# Fitting a minibinder to an archaeal OB domain

A tryptophan, its broad ring carried on a strand, is a landmark of this site on an archaeal OB domain-containing protein. The rest of the site mixes hydrophobic and charged side chains.

Target sequence: MANKRARRRGILKSSVQRLQVKDLKPNRPINRLDLIVLRVYPRRLIYSETYTGPVAAACGRDETGLVGIILWNEQIDLIRIGDIIRFESGWCQMRDGELVVSTGLHGKLRIIDR

The 71-residue minibinder has a long opening loop and two helices.

Starting sequence: QPPAFFFSDKEFIAFFSSKEELKELEKLLGLVKRRAKRGSADPKIIQRLIKALEELLQYWKEEYEKKKKKN

In silico complex, binder last:
């Protein structure tokens, strides 16, 4: 849980509002989301209109719930089980009845604790 | 546009349903706690996530015990 007072100061100066897993909605952008990575599944090659390359599913959570994660290309080798990661300008969608998050087209993913 | 999701619900969920997978979760919790002792840039986020992992571990331990009783 982020300190509400500190978060309000961050909004005023430079940061975007942090979402929690419980707040995610399908087909919506993610301003900021912090998750711990619980599992990463084996990668697979995908051929689509917008992306050709390796993709892996992963599972992560915050204090409010579990969510699926889609990792693309170099992200797969960057991310490890146990990392605390941050999505910025990410994307949330519904797949097979589960919410999943990814960087989408323009988002960023980084490790904030390892 | 992300590609079509290619994992089934069973693959995504079943990770924490066996004794071996529960042990992996316990190991993960231990790792995160050790990292927190070394210090971090954001200890409040780490402590929130430690609590989340402890709750997850307790939930899956209880689910595992229910499955054993049904069998």
């Amino acid at each position: 849980m982020a300190n509400k007072r500190a978060r309000r100061r961050g909004i005023l100066k430079s940061s975007v509002q942090r979402l929690q897993v419980k707040d995610l909605k399908p087909n919506r952008p993610i301003n900021r989301l912090d998750l711990i990575v619980l599992r990463v599944y084996p990668r697979r090659l995908i051929y689509s209109e917008t992306y050709t390359g390796p993709v892996a599913a992963a599972c992560g959570r915050d204090e409010t719930g579990l969510v699926g994660i889609i990792l693309w290309n170099e992200q797969i080798d960057l991310i490890r089980i146990g990392d605390i990661i941050r999505f910025e300008s990410g994307w949330c969608q519904m797949r097979d009845g589960e919410l999943v998050v990814s960087t989408g087209l323009h988002g960023k993913l980084r490790i904030i604790d390892r | 546009q992300p590609p079509a999701f290619f994992f089934s619900d069973k693959e995504f969920i079943a990770f924490f349903s066996s004794k071996e997978e529960l042990k992996e979760l316990e190991k993960l919790l231990g790792l995160v706690k050790r990292r927190a002792k070394r210090g971090s840039a954001d200890p409040k986020i780490i402590q929130r996530l430690i609590k989340a992992l402890e709750e997850l571990l307790q939930y899956w331990k209880e689910e595992y015990e229910k499955k054993k009783k049904k069998n």

All structures and binding outcomes here are computed, not measured. Each design makes replacements in the binder and is compared with the template, the best design so far.

## Design 1

Binder F5 rests on target R95 and V100, and binder L49 on target D62 and I84. Binder R35 forms a salt bridge with target D113. Is binding gained or reduced with F to Q at position 5, R to Y at 35 and L to T at 49?

Greatly reduced, in the prediction. No reliable pose emerges, so the three effects cannot be separated.

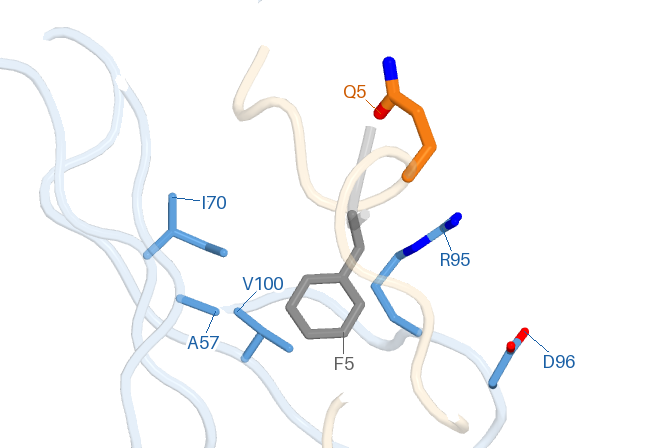
F to Q at position 5 near target R95 and V100, with the old side chain gray, the new one orange and target residues blue. Each close-up shows one of several predicted models, with close polar atoms joined by dashes; only those that persist from model to model count as bonds in the text.

## Design 2

Binder S40, in the loop between the helices, only grazes target D113. Is S to H at position 40 a gain, a loss or a wash?

A large predicted loss, with no dependable pose. So faint a contact does not explain it, though the loop may lack room for a ring.

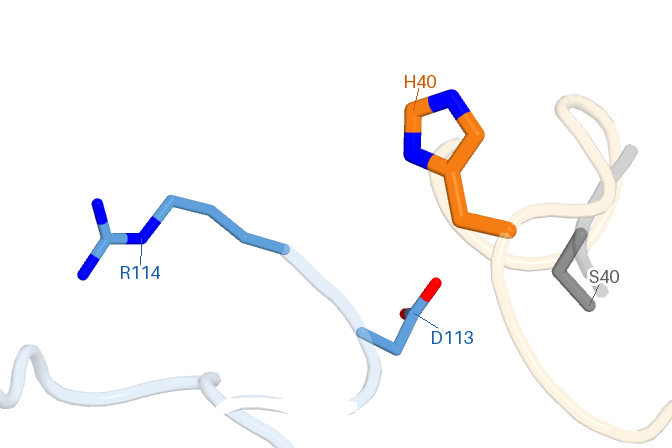
S to H at position 40, beside target D113 and R114.

## Design 3

Binder F7 lies against target Y41 and A57, binder E11 brushes that tyrosine, and binder R48 sits near the like-charged target R18. What do F to E at position 7, E to D at 11 and R to N at 48 do to the interaction?

They loosen it sharply in the model, leaving the pose uncertain. Putting a charge where the ring packed is one plausible cause.

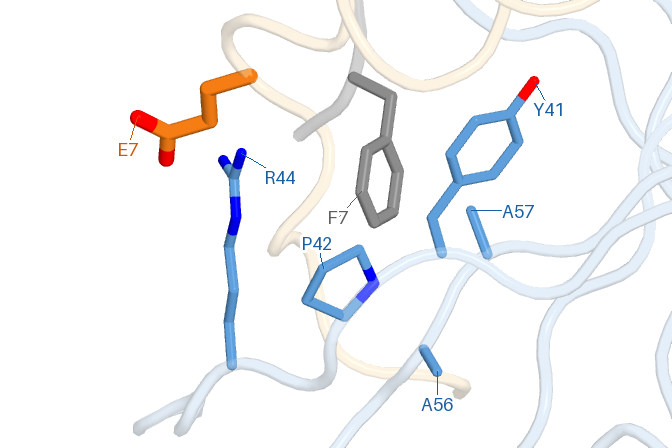
F to E at position 7, overlaid on the earlier pose near target Y41 and A57.

## Design 4

Binder F5 meets target R95 and V100, binder R38 skims target R114, and binder I46 touches target I84 and D113. Do F to D at position 5, R to D at 38 and I to M at 46 improve binding?

No, a large regression is predicted, without a trustworthy pose. As in design 1, a polar residue displaces F5, but again alongside other replacements.

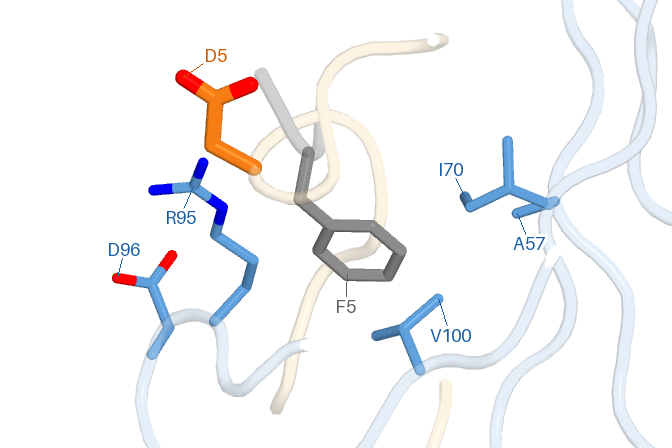
F to D at position 5, near target R95 and V100.

## Design 5

Binder P3 leans on target I46, binder F5 on target R95 and V100, and binder R35 pairs with target D113. Should we keep or cut P to L at position 3, F to E at 5 and R to L at 35?

Cut; predicted binding is far worse, and the binder cannot be placed reliably. Losing the ring, the salt bridge or both could be responsible.

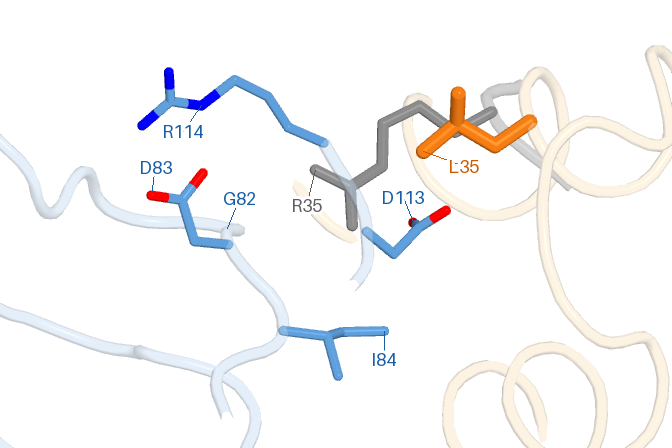
R to L at position 35, overlaid on the earlier pose near target G82 and D113.

## Design 6

Binder F6 grazes target A57. On the binder's first helix, E24 has no steady partner, while L28 nestles against target L38, I81 and G82. Do F to Q at position 6, E to W at 24 and L to S at 28 enhance binding?

No, they greatly reduce modelled binding and leave no clear pose. Serine may be too small and polar for the patch that leucine covers.

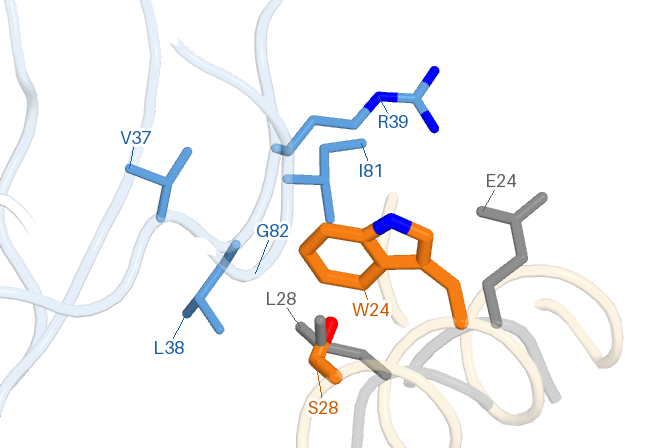
L to S at position 28 and E to W at 24, near target L38 and I81.

## Design 7

Binder P2 brushes target R95, while binder E24 and K44 make no lasting contact. Is binding gained or reduced with P to K at position 2, E to Y at 24 and K to Q at 44?

Neither; predicted binding is about the same, and the template stays. Binder Y24 hydrogen-bonds to the backbone of target L38 and touches target I81, so added contacts need not bring a net gain.

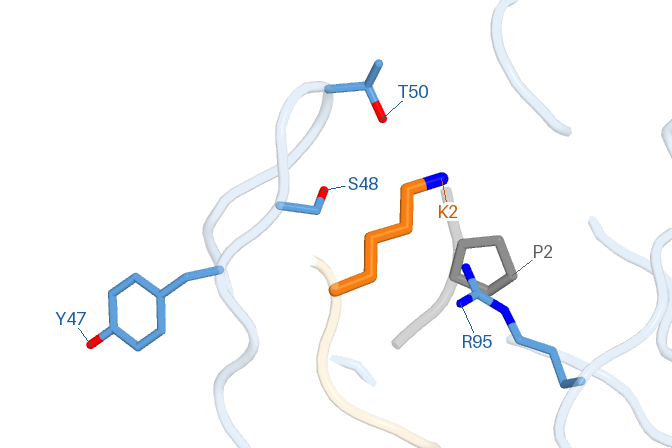
P to K at position 2 near target R95, with the old binder overlaid on the new pose.

## Design 8

Binder Q1 and A4 have no steady partners. Binder R35, besides pairing with target D113, hydrogen-bonds to the backbone of target G82 and lies against target R114. Are Q to S at position 1, A to D at 4 and R to D at 35 a gain, a loss or a wash?

A heavy computed loss, with no credible pose. An aspartate at 35 would probably repel target D113.

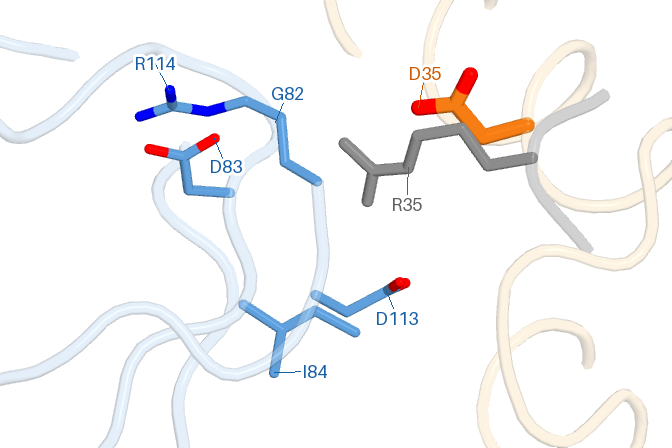
R to D at position 35, near target G82, D113 and R114.

## Design 9

Binder R35 reaches from the first helix to target G82, D113 and R114. What does R to Y at position 35 do by itself?

It greatly loosens the predicted interaction, and the pose becomes uncertain. Tyrosine cannot supply the salt bridge, and every replacement tried here removes the positive charge. This change alone could account for design 1.

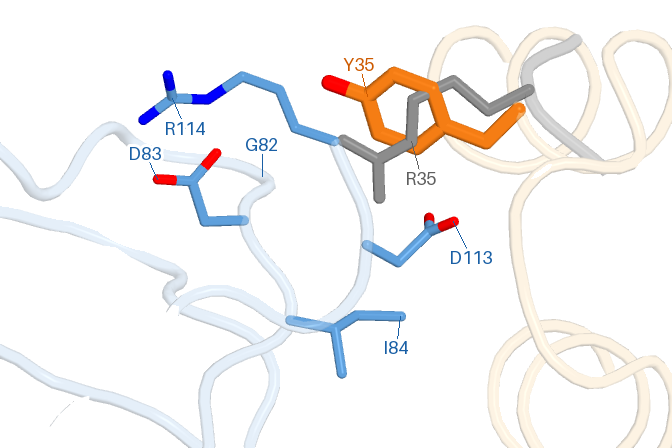
R to Y at position 35, overlaid on the earlier pose near target G82 and D113.

## Design 10

Binder D42, in the loop between the helices, has no steady target contact. Does D to Q at position 42 represent an improvement?

Yes, a predicted improvement, and this becomes the template. Binder Q42 settles against target I112 and D113, while binder S40 and the backbone of binder A41 hydrogen-bond to that aspartate. Binder I45 gains target I84 as binder I46 leaves target D113. Removing a negative charge likely lets the loop approach the target's acid.

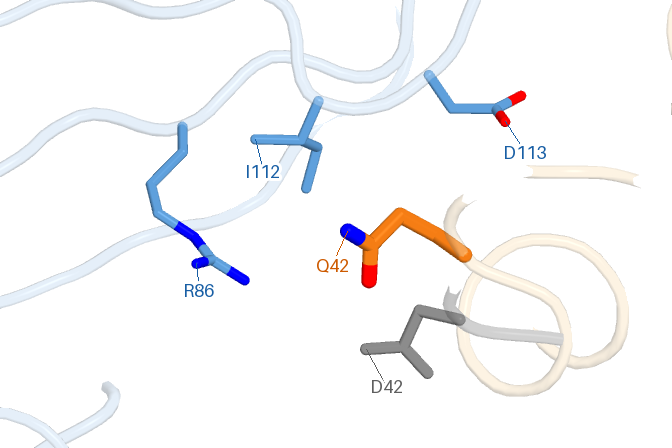
D to Q at position 42, beside target I112 and D113.

## Design 11

In this template, binder P3 touches target I46, V55 and W72, binder F6 rests on target A57, and binder I13 has no regular partner. Should we keep or cut P to F at position 3, F to D at 6 and I to F at 13?

Keep; predicted binding improves, and all three enter the template. Binder F3 lies against target W72, while binder D6 only skims target R44 and R95. Binder F13 touches target E98 and makes a backbone hydrogen bond to target Y41. The new rings may seat the loop better, but no single replacement can claim the credit.

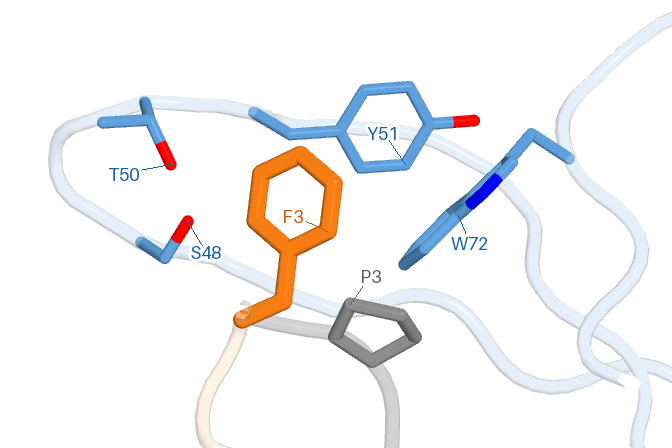
P to F at position 3 near target W72, with the old binder overlaid on the new pose.

## Design 12

Binder I45, on the second helix, touches target I84. Does I to Y at position 45 enhance binding?

No, modelled binding is essentially unaltered, and the template stands. The tyrosine keeps target I84, reaches target R18 and D34, and hydrogen-bonds to the latter's backbone. Losses elsewhere, including a salt bridge from binder E24 to target R39, may offset this.

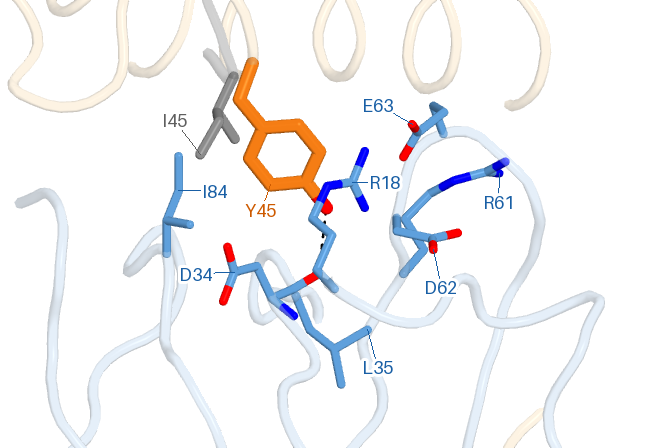
I to Y at position 45, among target R18, D34 and I84.

## Design 13

Binder A14 touches target C59, binder L28 covers target L38 and I81, and binder A41 makes a backbone hydrogen bond to target D113. Is binding gained or reduced with A to F at position 14, L to Y at 28 and A to T at 41?

Greatly reduced, by prediction, and the pose shifts. Binder F14 finds no steady partner and binder Y28 loses target I81, although binder T41 adds hydrogen bonds to target I112 and D113. The larger rings may not fit the earlier arrangement.

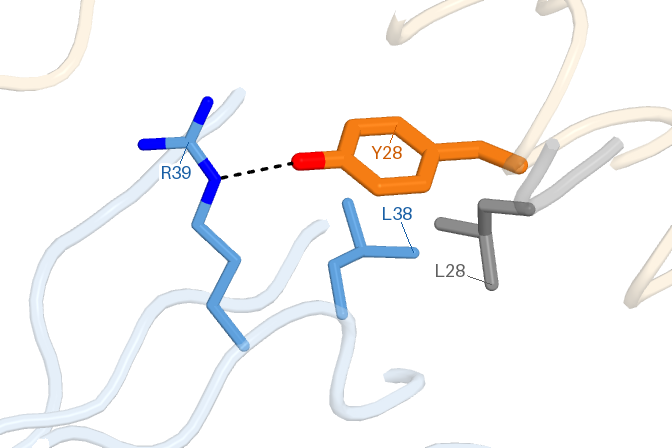
L to Y at position 28 near target L38 and R39, with the old binder overlaid on the new pose.

## Design 14

Binder F7 lies on target R44, V55 and A57, and binder Q42 on target I112 and D113. Binder A52 skims target R61, D62 and E63. Are F to Y at position 7, Q to L at 42 and A to K at 52 a gain, a loss or a wash?

A large predicted loss. Without a reliable pose the cause stays open, though leucine may suit the target aspartate less well than glutamine does.

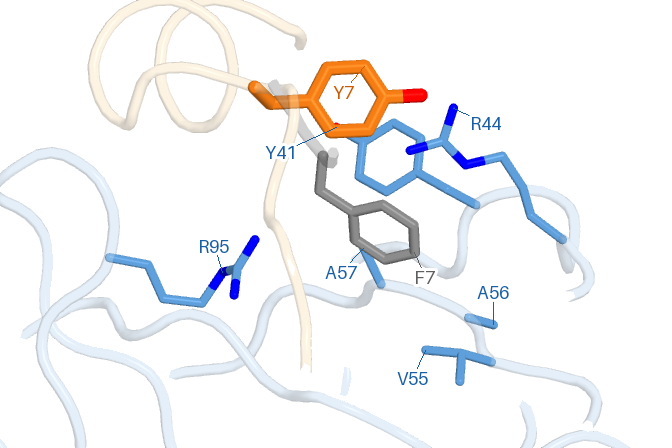
F to Y at position 7, overlaid on the earlier pose near target R44, V55 and A57.

## Design 15

Binder F15 grazes target R39, binder I45 touches target I84, and binder R48 forms a salt bridge with target E63 near target R18. What do F to V at position 15, I to Y at 45 and R to K at 48 do to the interaction?

They tighten it in the model, and all three join the template. The backbone of binder V15 hydrogen-bonds to target R39, binder Y45 repeats its contacts from design 12, and binder K48 touches target E63 without the salt bridge. Since the tyrosine alone is neutral, the gain probably needs one or both of the others.

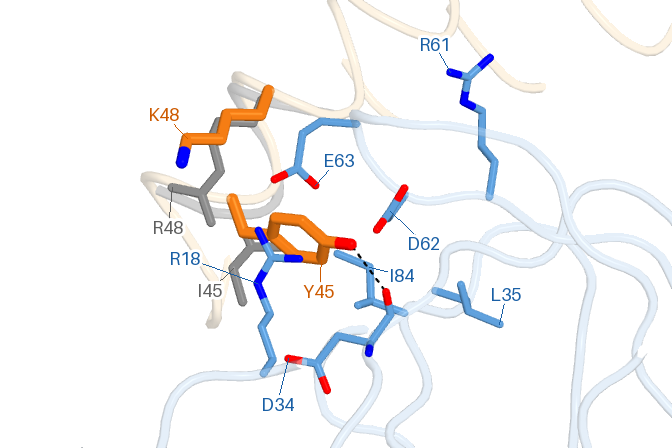
I to Y at position 45 and R to K at 48, near target R18, D34 and E63.

## Design 16

Binder Q1 brushes target L105, while binder E11 and E26 lack steady contacts. Do Q to D at position 1, E to T at 11 and E to K at 26 represent an improvement?

No; predicted binding is neither better nor worse, so the template remains. Binder T11 hydrogen-bonds to target E98, perhaps gaining little over a bond to water. The other two find no lasting partner.

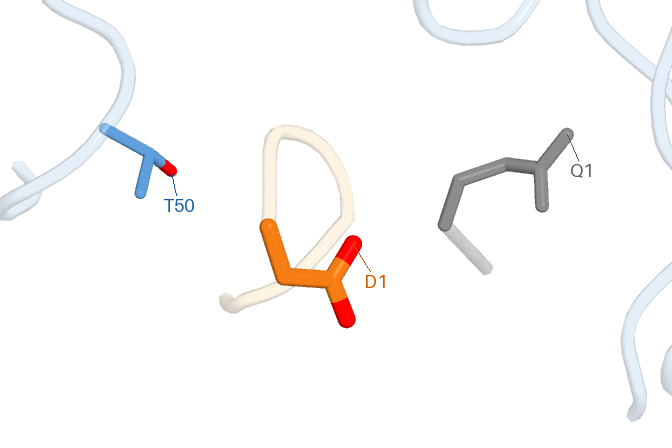
Q to D at position 1 near target T50, with the old binder overlaid on the new pose.

## Design 17

Binder F3 rests on target W72 and G104, binder F16 on target R39, and binder L28 on target L38. Should we keep or cut F to L at position 3, F to I at 16 and L to I at 28?

Cut; predicted binding worsens. Binder L3 and I28 keep their partners and add others, but binder I16 only grazes target R39, and binder V15 loses its hydrogen bond there. A looser hold on that arginine is a possible cause.

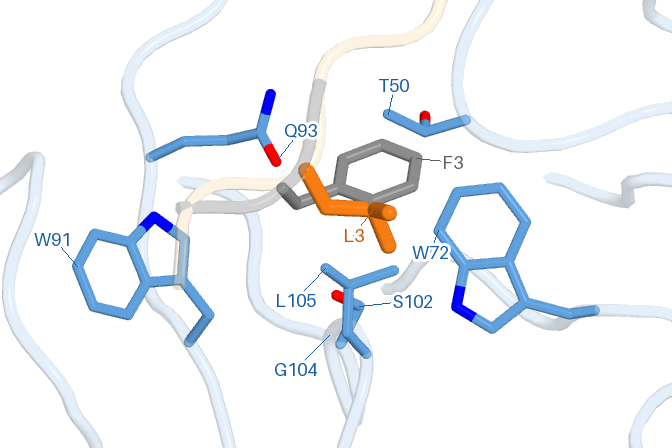
F to L at position 3, near target W72, G104 and L105.

## What the target wants

Design 15 is the best overall, with a confidently modelled interface and far better predicted binding than the start. It carries P to F at position 3, F to D at 6, I to F at 13, F to V at 15, D to Q at 42, I to Y at 45 and R to K at 48.

Final sequence: QPFAFDFSDKEFFAVFSSKEELKELEKLLGLVKRRAKRGSAQPKYIQKLIKALEELLQYWKEEYEKKKKKN

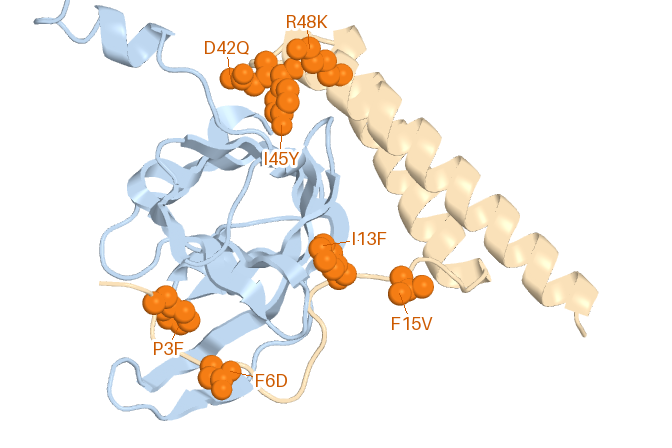
The final complex, with the target pale blue, the binder pale orange and side chains that differ from the start as orange spheres.

The predictions most clearly favor complementing target D113, with arginine at binder position 35, a small serine at 40 and neutral glutamine at 42. Each is supported by a single replacement.

Less directly, they favor phenylalanines at binder positions 3, 5, 7 and 12, spread over target W72, V55, A57 and V100. Target R39 appears suited by a backbone hydrogen bond from binder position 15, a ring at 16 and an acid at 21. Aliphatic side chains at binder positions 28, 32 and 49 cover target L38, I36 and I84.

The predictions argue against losing the binder's arginine at 35, placing histidine at 40 or restoring the acid at 42. With less certainty, because these changes come in groups, they also disfavor polar replacements at 5 and 7, a bulky ring at 14, and serine or tyrosine at 28.